# Fitting an antibody to the helices of FliS

The site on the bacterial flagellar protein FliS poses a mixed chemical problem. Its helices present aromatic and aliphatic side chains alongside several acids, so a binder must cover nonpolar surface while accommodating nearby negative charge.

Target sequence: MSQTYYEENPAELDRWLRRCDEVLALLDCALRGCHTRSHPVVQESLRESMQCLELASEDIAGRVLGILDFCITESEQGRFDEAAEALADLKESWTEAIASIRRDRNRAANFN

Starting antibody Fv: VH: EVQLVESGGGLVQPGGSLRLSCAASGYNFYLLNMNWVRQAPGKGLEWMGWINILFDIPIYADSVKGRFTFSLDTSKSTAYLQMNSLRAEDTAVYYCARARGKRGFQYWGQGTLVTVSS VL: DIQMTQSPSSLSASVGDRVTITCKASQNINSYLAWYQQKPGKAPKALIYSASSLASGVPYRFSGSGSGTDFTLTISSLQPEDFATYYCQQAYSTPRTFGQGTKVEIK

The two are predicted to dock like this:
């Protein structure tokens, strides 16, 4: 979805941000699965996050799905540390992006 | 295994433009939070900003805002720094660096020198 | 913006000396402080993250301490390869900011 659409539709932006928070929670579950070395937990958490991802743009979806598939494959092969590194990286990137979007919305609200 | 390689530096006159590249090898997702850091000759390190690949959101330091643009080509695993209206004080070695949230920069490229002089 | 101030700006030391470099933040950064080593003509190399955690492959003679605003990098027994410039950097907020550097020179 374009940035202009969300500027004109504040309620849609809020719903989108809540979906992004749901993805973050599922990434946390997957990261815990890596730390406990549980491929089923990693797979289930990441597959659920894939279902939530349609809230993202086409470009974002493509970038994220590849990373999630990599993490599922690595955990299946027992390489949980590699999966955890990629998931932590994705979580940090996701968190920073959402924080930036919220800051921009908060600045717009505060100039009033 | 993860490598960052800058390129595109060189000599340019004031007011000129130059485009730097940062090619990543290993994994495409190492571009997720790609940072640019520069160092003037004999001086310290200056963070210039970063770009978030997931949302294509650049953040710029005040010193470069308006003159410099960050961009990405994920199909080439490459980040770009477009520099316009260059000034002598932009003379520096330019690094790309991979930051991991609040942990700082764990991966650095070798740097590329930009010299702005008449 | 968070300003980072290092002390000293330079020092001379001999192999085997204990070296201490300090870094002060202009406001609380919790423990989100990194240290880097840079040799002439080379990119910075990560030494310490999160104030006290050693980066991969860094010798145990390097250690970091501190939280809040006051931080210290210690080299317990200086080696020939440790003559370099050292930078602190806060990773607490944007813009990310570095200390001005500390040059460690051979005496």
């Amino acid at each position: 979805m374009s940035q202009t659409y969300y500027e004109e539709n504040p309620a849609e932006l809020d719903r989108w941000l809540r979906r992004c928070d749901e993805v973050l929670a599922l990434l946390d579950c997957a990261l815990r699965g890596c730390h406990t070395r549980s491929h089923p937990v990693v797979q289930e958490s990441l597959r659920e996050s894939m279902q939530c991802l349609e809230l993202a743009s086409e470009d974002i979806a493509g970038r994220v799905l590849g990373i999630l598939d990599f993490c599922i494959t690595e955990s299946e092969q027992g390489r949980f540390d590699e999966a955890a590194e990629a998931l932590a990286d994705l979580k940090e990137s996701w968190t920073e992006a959402i924080a930036s979007i919220r800051r921009d919305r908060n600045r717009a609200a505060n100039f009033n | 295994e993860v490598q960052l390689v800058e390129s595109g530096g060189g000599l340019v006159q004031p007011g000129g433009s130059l485009r730097l590249s940062c090619a990543a090898s290993g994994y495409n997702f190492y571009l997720l939070n790609m940072n640019w850091v520069r160092q003037a000759p004999g001086k310290g390190l200056e963070w210039m900003g970063w770009i978030n690949i997931l949302f294509d959101i650049p953040i710029y330091a005040d010193s470069v805002k308006g003159r410099f643009t960050f961009s990405l080509d994920t199909s080439k695993s490459t980040a770009y720094l477009q520099m316009n209206s260059l000034r002598a004080e932009d003379t520096a070695v330019y690094y790309c660096a991979r930051a991991r949230g609040k942990r700082g920069f764990q991966y650095w490229g070798q740097g590329t020198l930009v010299t702005v002089s008449s | 913006d968070i300003q980072m101030t290092q002390s000293p700006s330079s020092l001379s030391a001999s192999v085997g000396d204990r070296v201490t470099i300090t870094c002060k933040a202009s406001q609380n950064i919790n423990s989100y402080l990194a240290w880097y080593q840079q040799k002439p003509g080379k990119a910075p190399k990560a030494l310490i993250y999160s104030a006290s955690s050693l980066a991969s492959g860094v010798p145990y003679r390097f250690s970091g301490s501190g939280s809040g605003t006051d931080f210290t990098l210690t080299i317990s027994s200086l080696q020939p390869e440790d003559f370099a410039t050292y930078y602190c950097q806060q990773a607490y907020s944007t813009p990310r900011t570095f200390g001005q550097g500390t040059k460690v020179e051979i005496k």

Antibody residues carry H: (heavy chain) or L: (light chain), target residues have no prefix, and numbering runs sequentially along each chain. All structures and outcomes here are computed, and none has been confirmed by experiment.

At the start, CDR-H1 spans Ile67, Phe70, Asp89 and Ser93, CDR-H2 covers the region around Trp94 and Ala97, and CDR-H3 meets Glu85 and Asp89. Each design is compared with its parent, the best design up to that point.

## 1. H:N33Y

H:N33Y is predicted to boost binding. In CDR-H1, H:Asn33 hydrogen-bonds to Ser93. Tyrosine instead lays its ring against that serine and hydrogen-bonds to Glu96, so the benefit may come from combining packing with longer polar reach. The antibody also shifts: H:Leu54 meets Arg63 and H:Ile57 meets Ala97, while H:Tyr27 leaves Phe70. This design becomes the parent.

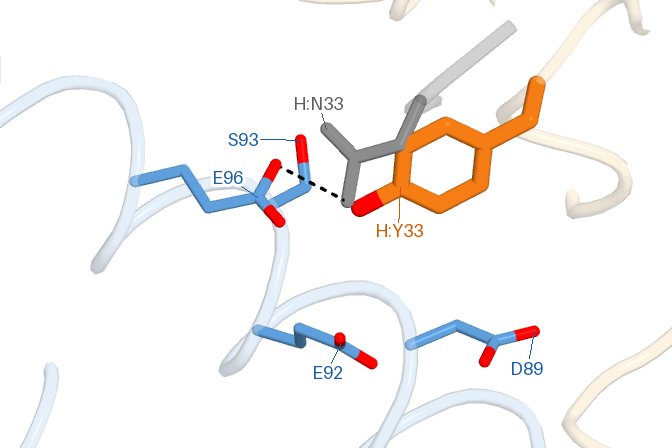
H:N33Y near Asp89, Glu92, Ser93 and Glu96, with the old side chain gray, the new one orange and target residues blue. The close-ups each come from a single predicted structure, whose polar contacts are dashed; some don't hold up in repeat predictions, and the text doesn't count them.

## 2. H:R100K

With H:R100K, the modelled interaction gets much weaker. The parent's H:Arg100, in CDR-H3, forms a salt bridge with Glu85. Lysine keeps the charge, yet the complex can no longer be placed with confidence. Arginine's longer reach and broad, hydrogen-bonding guanidinium group may both matter.

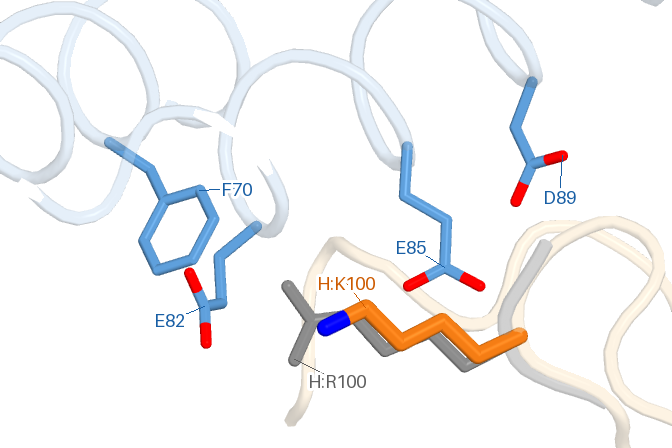
H:R100K laid onto the parent's pose, with Phe70, Glu82, Glu85 and Asp89.

## 3. H:L32S

H:L32S comes out behind in the prediction. In CDR-H1, H:Leu32 rests against Asp89 and Leu90. Serine is probably too small to fill that space, though the variant's binding mode is too uncertain to show it.

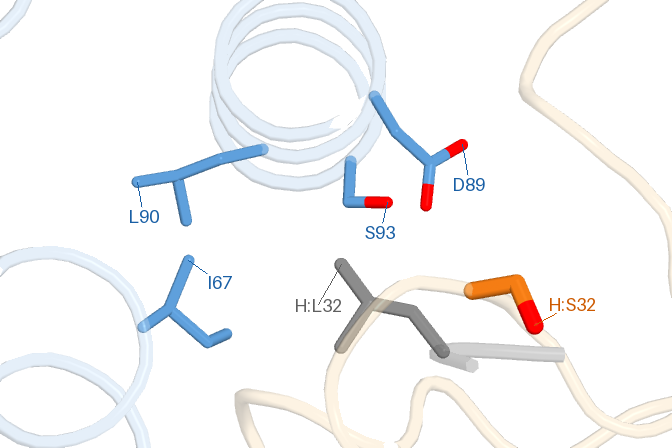
H:L32S with Ile67, Asp89, Leu90 and Ser93.

## 4. H:R100Y

H:R100Y is predicted to be strongly deleterious. Tyrosine offers bulk and a hydroxyl but cannot replace the salt bridge to Glu85, and no reliable arrangement of the complex emerges. As with lysine, supplying only some of arginine's properties seems insufficient.

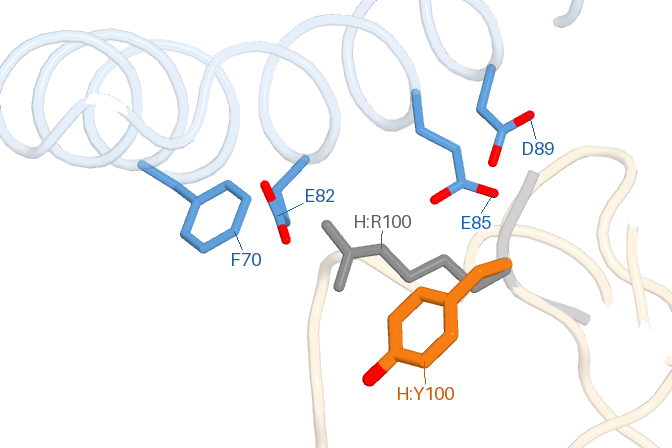
H:R100Y superimposed on the parent's pose, beside Phe70, Glu82, Glu85 and Asp89.

## 5. H:Y33S

H:Y33S is predicted to diminish binding sharply, and it leaves the docking uncertain. Serine retains a hydroxyl, but presumably lacks the size to cover Ser93 and reach Glu96 as tyrosine does.

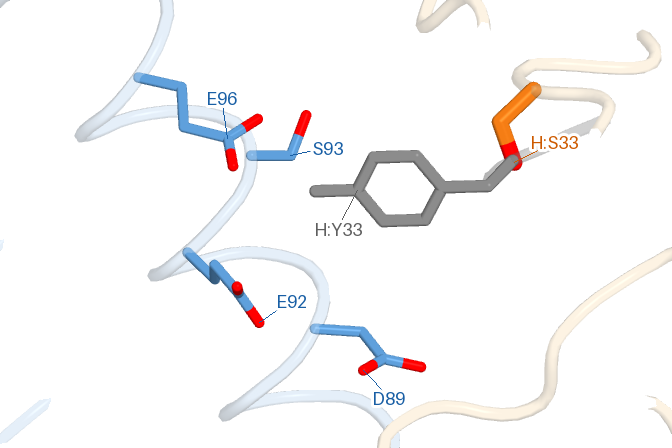
H:Y33S placed on the parent's pose, with Asp89, Glu92, Ser93 and Glu96.

## 6. H:F55Y

The mutation H:F55Y falls far behind in the prediction. In CDR-H2, H:Phe55 nestles against Trp94 and Ala97. Adding just a hydroxyl leaves no dependable pose. Burying a polar group without a partner is costly, and this nonpolar patch may offer neither a partner nor spare room.

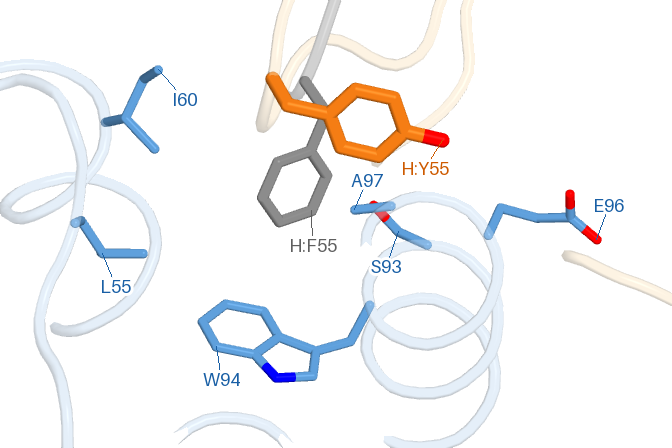
H:F55Y among Leu55, Ile60, Ser93, Trp94, Glu96 and Ala97.

## 7. H:Y30D

H:Y30D is predicted to be harmful. In CDR-H1, H:Tyr30 only grazes Ile67 and Asp89. Aspartate removes the ring and puts a negative charge close to Asp89. The likely repulsion appears to outweigh a new contact between H:Leu32 and Ser93.

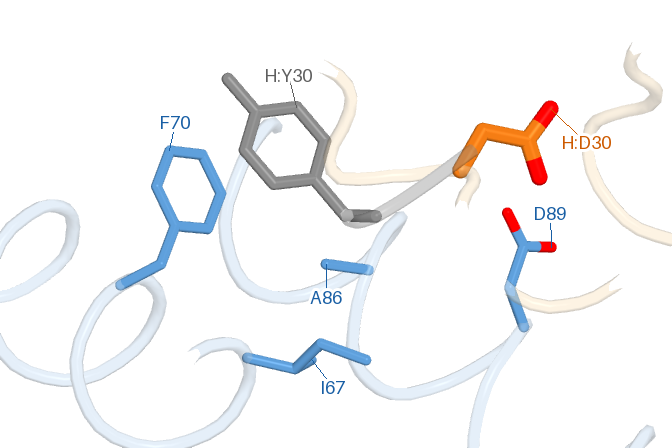
H:Y30D with Ile67, Phe70, Ala86 and Asp89.

## 8. H:L32H

H:L32H is predicted to be neutral. Histidine gives up leucine's packing on Asp89 and Leu90 and merely brushes Asp89. Meanwhile, H:Leu54 gains a backbone hydrogen bond to Arg63 and a contact with Ile67, which may compensate. Taken with serine, this suggests that position 32 needs some bulk but is flexible about its chemistry. The parent keeps leucine.

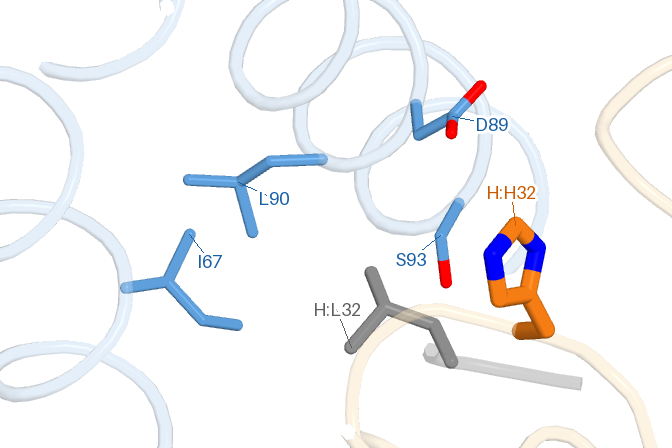
H:L32H beside Ile67, Asp89, Leu90 and Ser93.

## 9. H:F55D

The modelled interaction gets far weaker with H:F55D, and the antibody finds no convincing position. Aspartate removes the ring that covers Trp94 and Ala97 and brings a charge that is hard to strip of water. Both substitutions at position 55 point to a preference for a wholly nonpolar side chain.

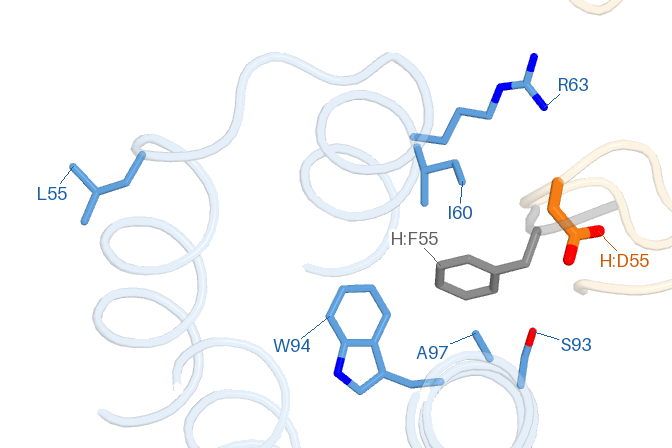
H:F55D with Leu55, Ile60, Arg63, Ser93, Trp94 and Ala97.

## 10. H:Y33I

H:Y33I is predicted to diminish binding. Isoleucine has no group to reproduce tyrosine's hydrogen bond to Glu96, and its branched shape may suit Ser93 less well than a flat ring. The pose is unresolved, so these explanations remain tentative.

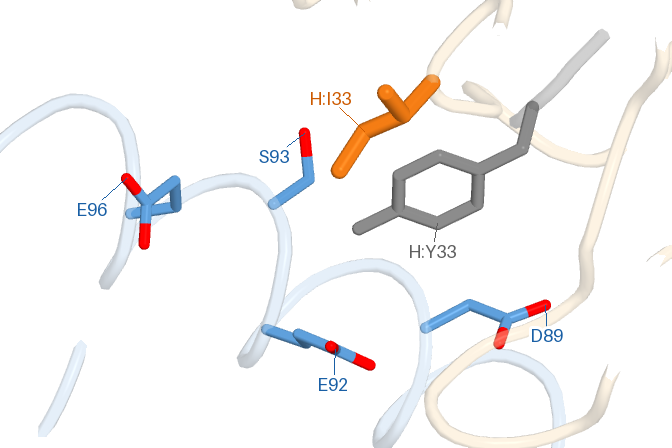
H:Y33I near Asp89, Glu92, Ser93 and Glu96.

## 11. H:I57V

H:I57V comes out ahead in the prediction. This CDR-H2 residue contacts Ala97 both before and after losing a carbon, so local contacts do not explain the gain. Farther away, H:Arg100 acquires a salt bridge with Glu82, perhaps through a subtle resettling of the interface. Valine joins H:Tyr33 in the new parent.

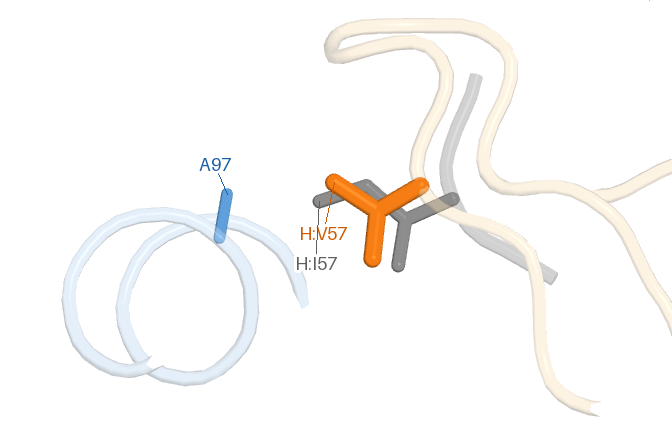
H:I57V next to Ala97.

## 12. H:Y30F

H:Y30F is predicted to boost binding substantially. In this parent, H:Tyr30 has no consistent contact with the target, whereas phenylalanine settles against Phe70. Removing the hydroxyl plausibly lets the ring enter a nonpolar setting more easily.

Nearby, H:Phe29 gains contact with Arg63 and H:Leu32 with Leu90. H:Leu54 releases Arg63, and the bridge from H:Arg100 to Glu82 disappears, so that bridge seems dispensable. The mutation is carried forward.

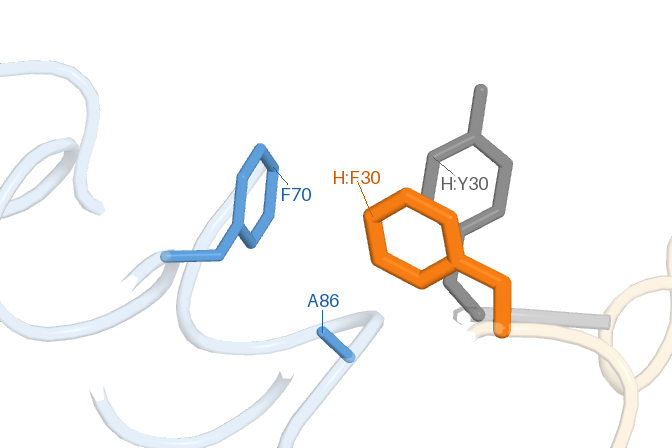
H:Y30F with Phe70 and Ala86.

## 13. H:G101E

H:G101E is predicted to be very harmful. In CDR-H3, H:Gly101 scarcely reaches Asp89. Glutamate packs against Glu92 and forms a backbone hydrogen bond to it, but also brings like charges together.

The antibody shifts, so that H:Leu32 meets Asp89 and both H:Tyr33 and H:Trp50 meet Glu96. H:Tyr27 loses Arg63, and H:Phe29 loses Arg63 and Gly66. Repulsion and disturbed packing probably cost more than the new contacts return.

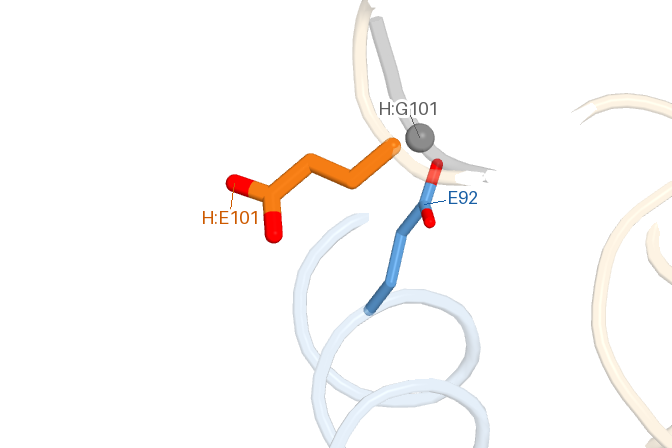
H:G101E near Glu92, with the parent laid onto the new pose.

## 14. H:K102N

H:K102N comes out far behind in the prediction. The CDR-H3 residue H:Lys102 forms a salt bridge with Glu92, which the shorter, uncharged asparagine hardly contacts. H:Tyr33 also loses its hydrogen bond to Ser93. A new bridge from H:Arg100 to Asp89 apparently cannot make up for these losses.

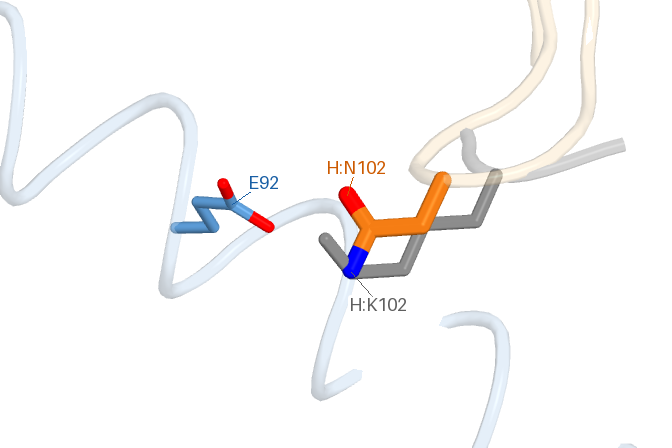
H:K102N beside Glu92.

## 15. H:R100V

H:R100V is predicted to diminish binding severely. Valine has neither the length nor the charge to pair with Glu85, and the placement of the antibody becomes doubtful. With basic, aromatic and aliphatic replacements all faring poorly, the preference appears specific to arginine.

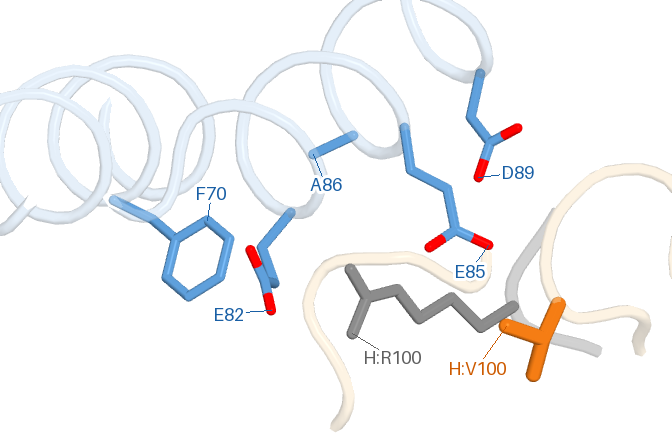
H:R100V with Phe70, Glu82, Glu85, Ala86 and Asp89.

## 16. H:F30L

Under H:F30L, the modelled interaction gets markedly weaker. Leucine still touches Phe70, but other contacts rearrange. H:Leu32 trades Leu90 for Asp89, H:Tyr27 leaves Arg63, and H:Phe55 loses the target's Leu55. H:Leu54 regains Arg63 and H:Arg100 again bridges to Glu82. Hydrophobicity alone seems insufficient, and phenylalanine's flat ring may hold the surrounding interface in a better fit.

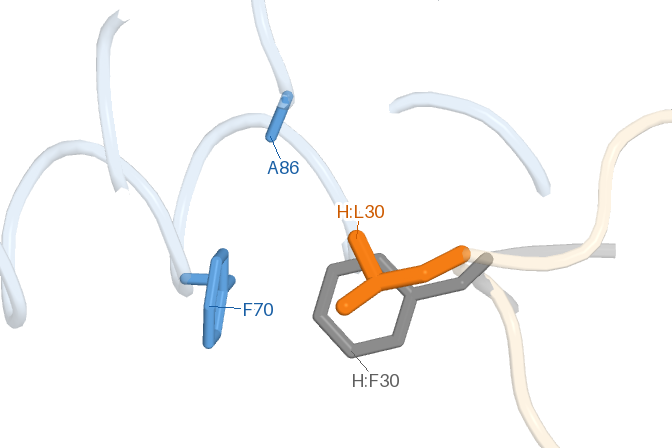
H:F30L with Phe70 and Ala86.

## 17. H:R103Y

H:R103Y is predicted to be highly deleterious. In CDR-H3, H:Arg103 shares Glu85 with H:Arg100. Tyrosine packs against that glutamate and hydrogen-bonds to it, but both arginine salt bridges are gone. H:Phe29 also leaves Phe70, while H:Phe30 gains Ile67. A neutral hydrogen bond looks like a poor substitute for charge pairing here.

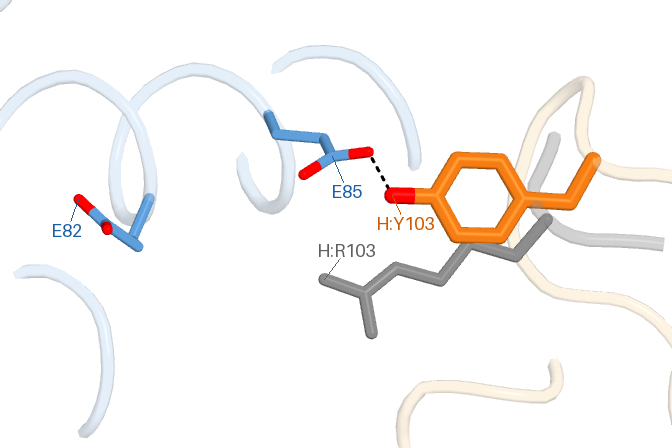
H:R103Y near Glu82 and Glu85.

## 18. H:Y33E

H:Y33E ends up behind in the prediction. In this parent, H:Tyr33 both packs against Ser93 and hydrogen-bonds to it. Glutamate keeps only the hydrogen bond, and the antibody adopts a different pose. Losing the ring is a likely cost, and another acid near Glu96 may add to it.

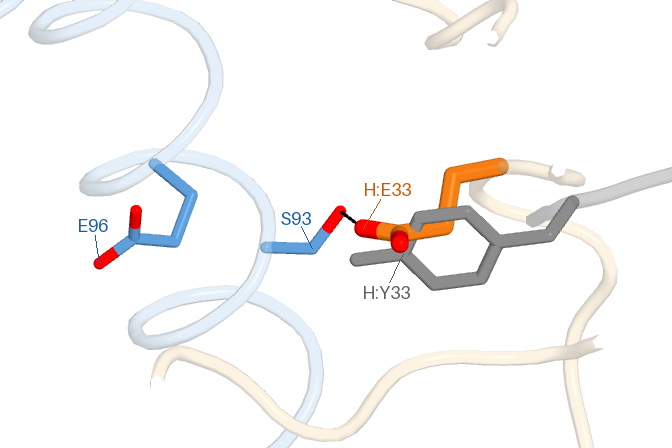
H:Y33E with Ser93 and Glu96.

## The resulting antibody

The best design overall is design 12, carrying H:Y30F + H:N33Y + H:I57V. It comes out far ahead of the starting antibody in the prediction, with a confidently modelled interface.

Final sequence: VH: EVQLVESGGGLVQPGGSLRLSCAASGYNFFLLYMNWVRQAPGKGLEWMGWINILFDVPIYADSVKGRFTFSLDTSKSTAYLQMNSLRAEDTAVYYCARARGKRGFQYWGQGTLVTVSS VL: DIQMTQSPSSLSASVGDRVTITCKASQNINSYLAWYQQKPGKAPKALIYSASSLASGVPYRFSGSGSGTDFTLTISSLQPEDFATYYCQQAYSTPRTFGQGTKVEIK

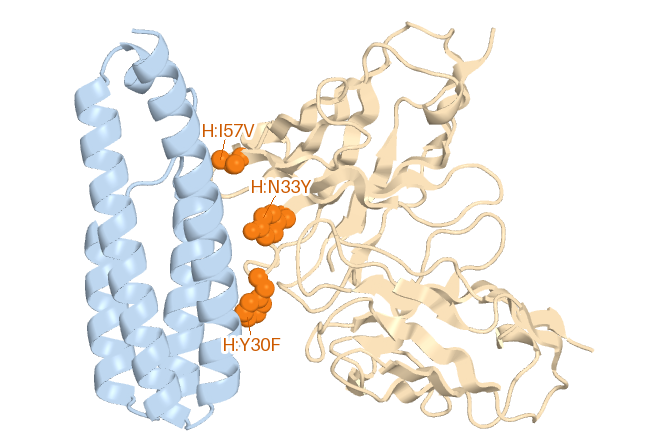
The whole final complex, with the target pale blue, the binder pale orange and side chains that differ from the start as orange spheres.

## What FliS wants from a binder

The predictions favor an interface carried by the heavy chain, with plain aromatic rings on the nonpolar patches. H:Phe30 joins H:Phe29 against Phe70, while H:Phe55 contacts Trp16, Leu55, Trp94, Ala97 and Ile98. At both 30 and 55, phenylalanine is preferred to tyrosine. Position 33 favors tyrosine, which can both pack and hydrogen-bond at Ser93. Position 32 accepts leucine or histidine, and valine is preferred to isoleucine at 57, beside Ala97 and Ile101.

Along the acidic edge, the predictions favor a basic CDR-H3, with H:Arg100 and H:Arg103 paired with Glu85 and H:Lys102 with Glu92. They argue against neutralizing any of these, or even exchanging H:Arg100 for lysine. They also disfavor serine at 32 or 33, isoleucine at 33, leucine at 30, and acids at 30, 33, 55 or 101, where a carboxylate would face either nonpolar surface or the target's own negative charge.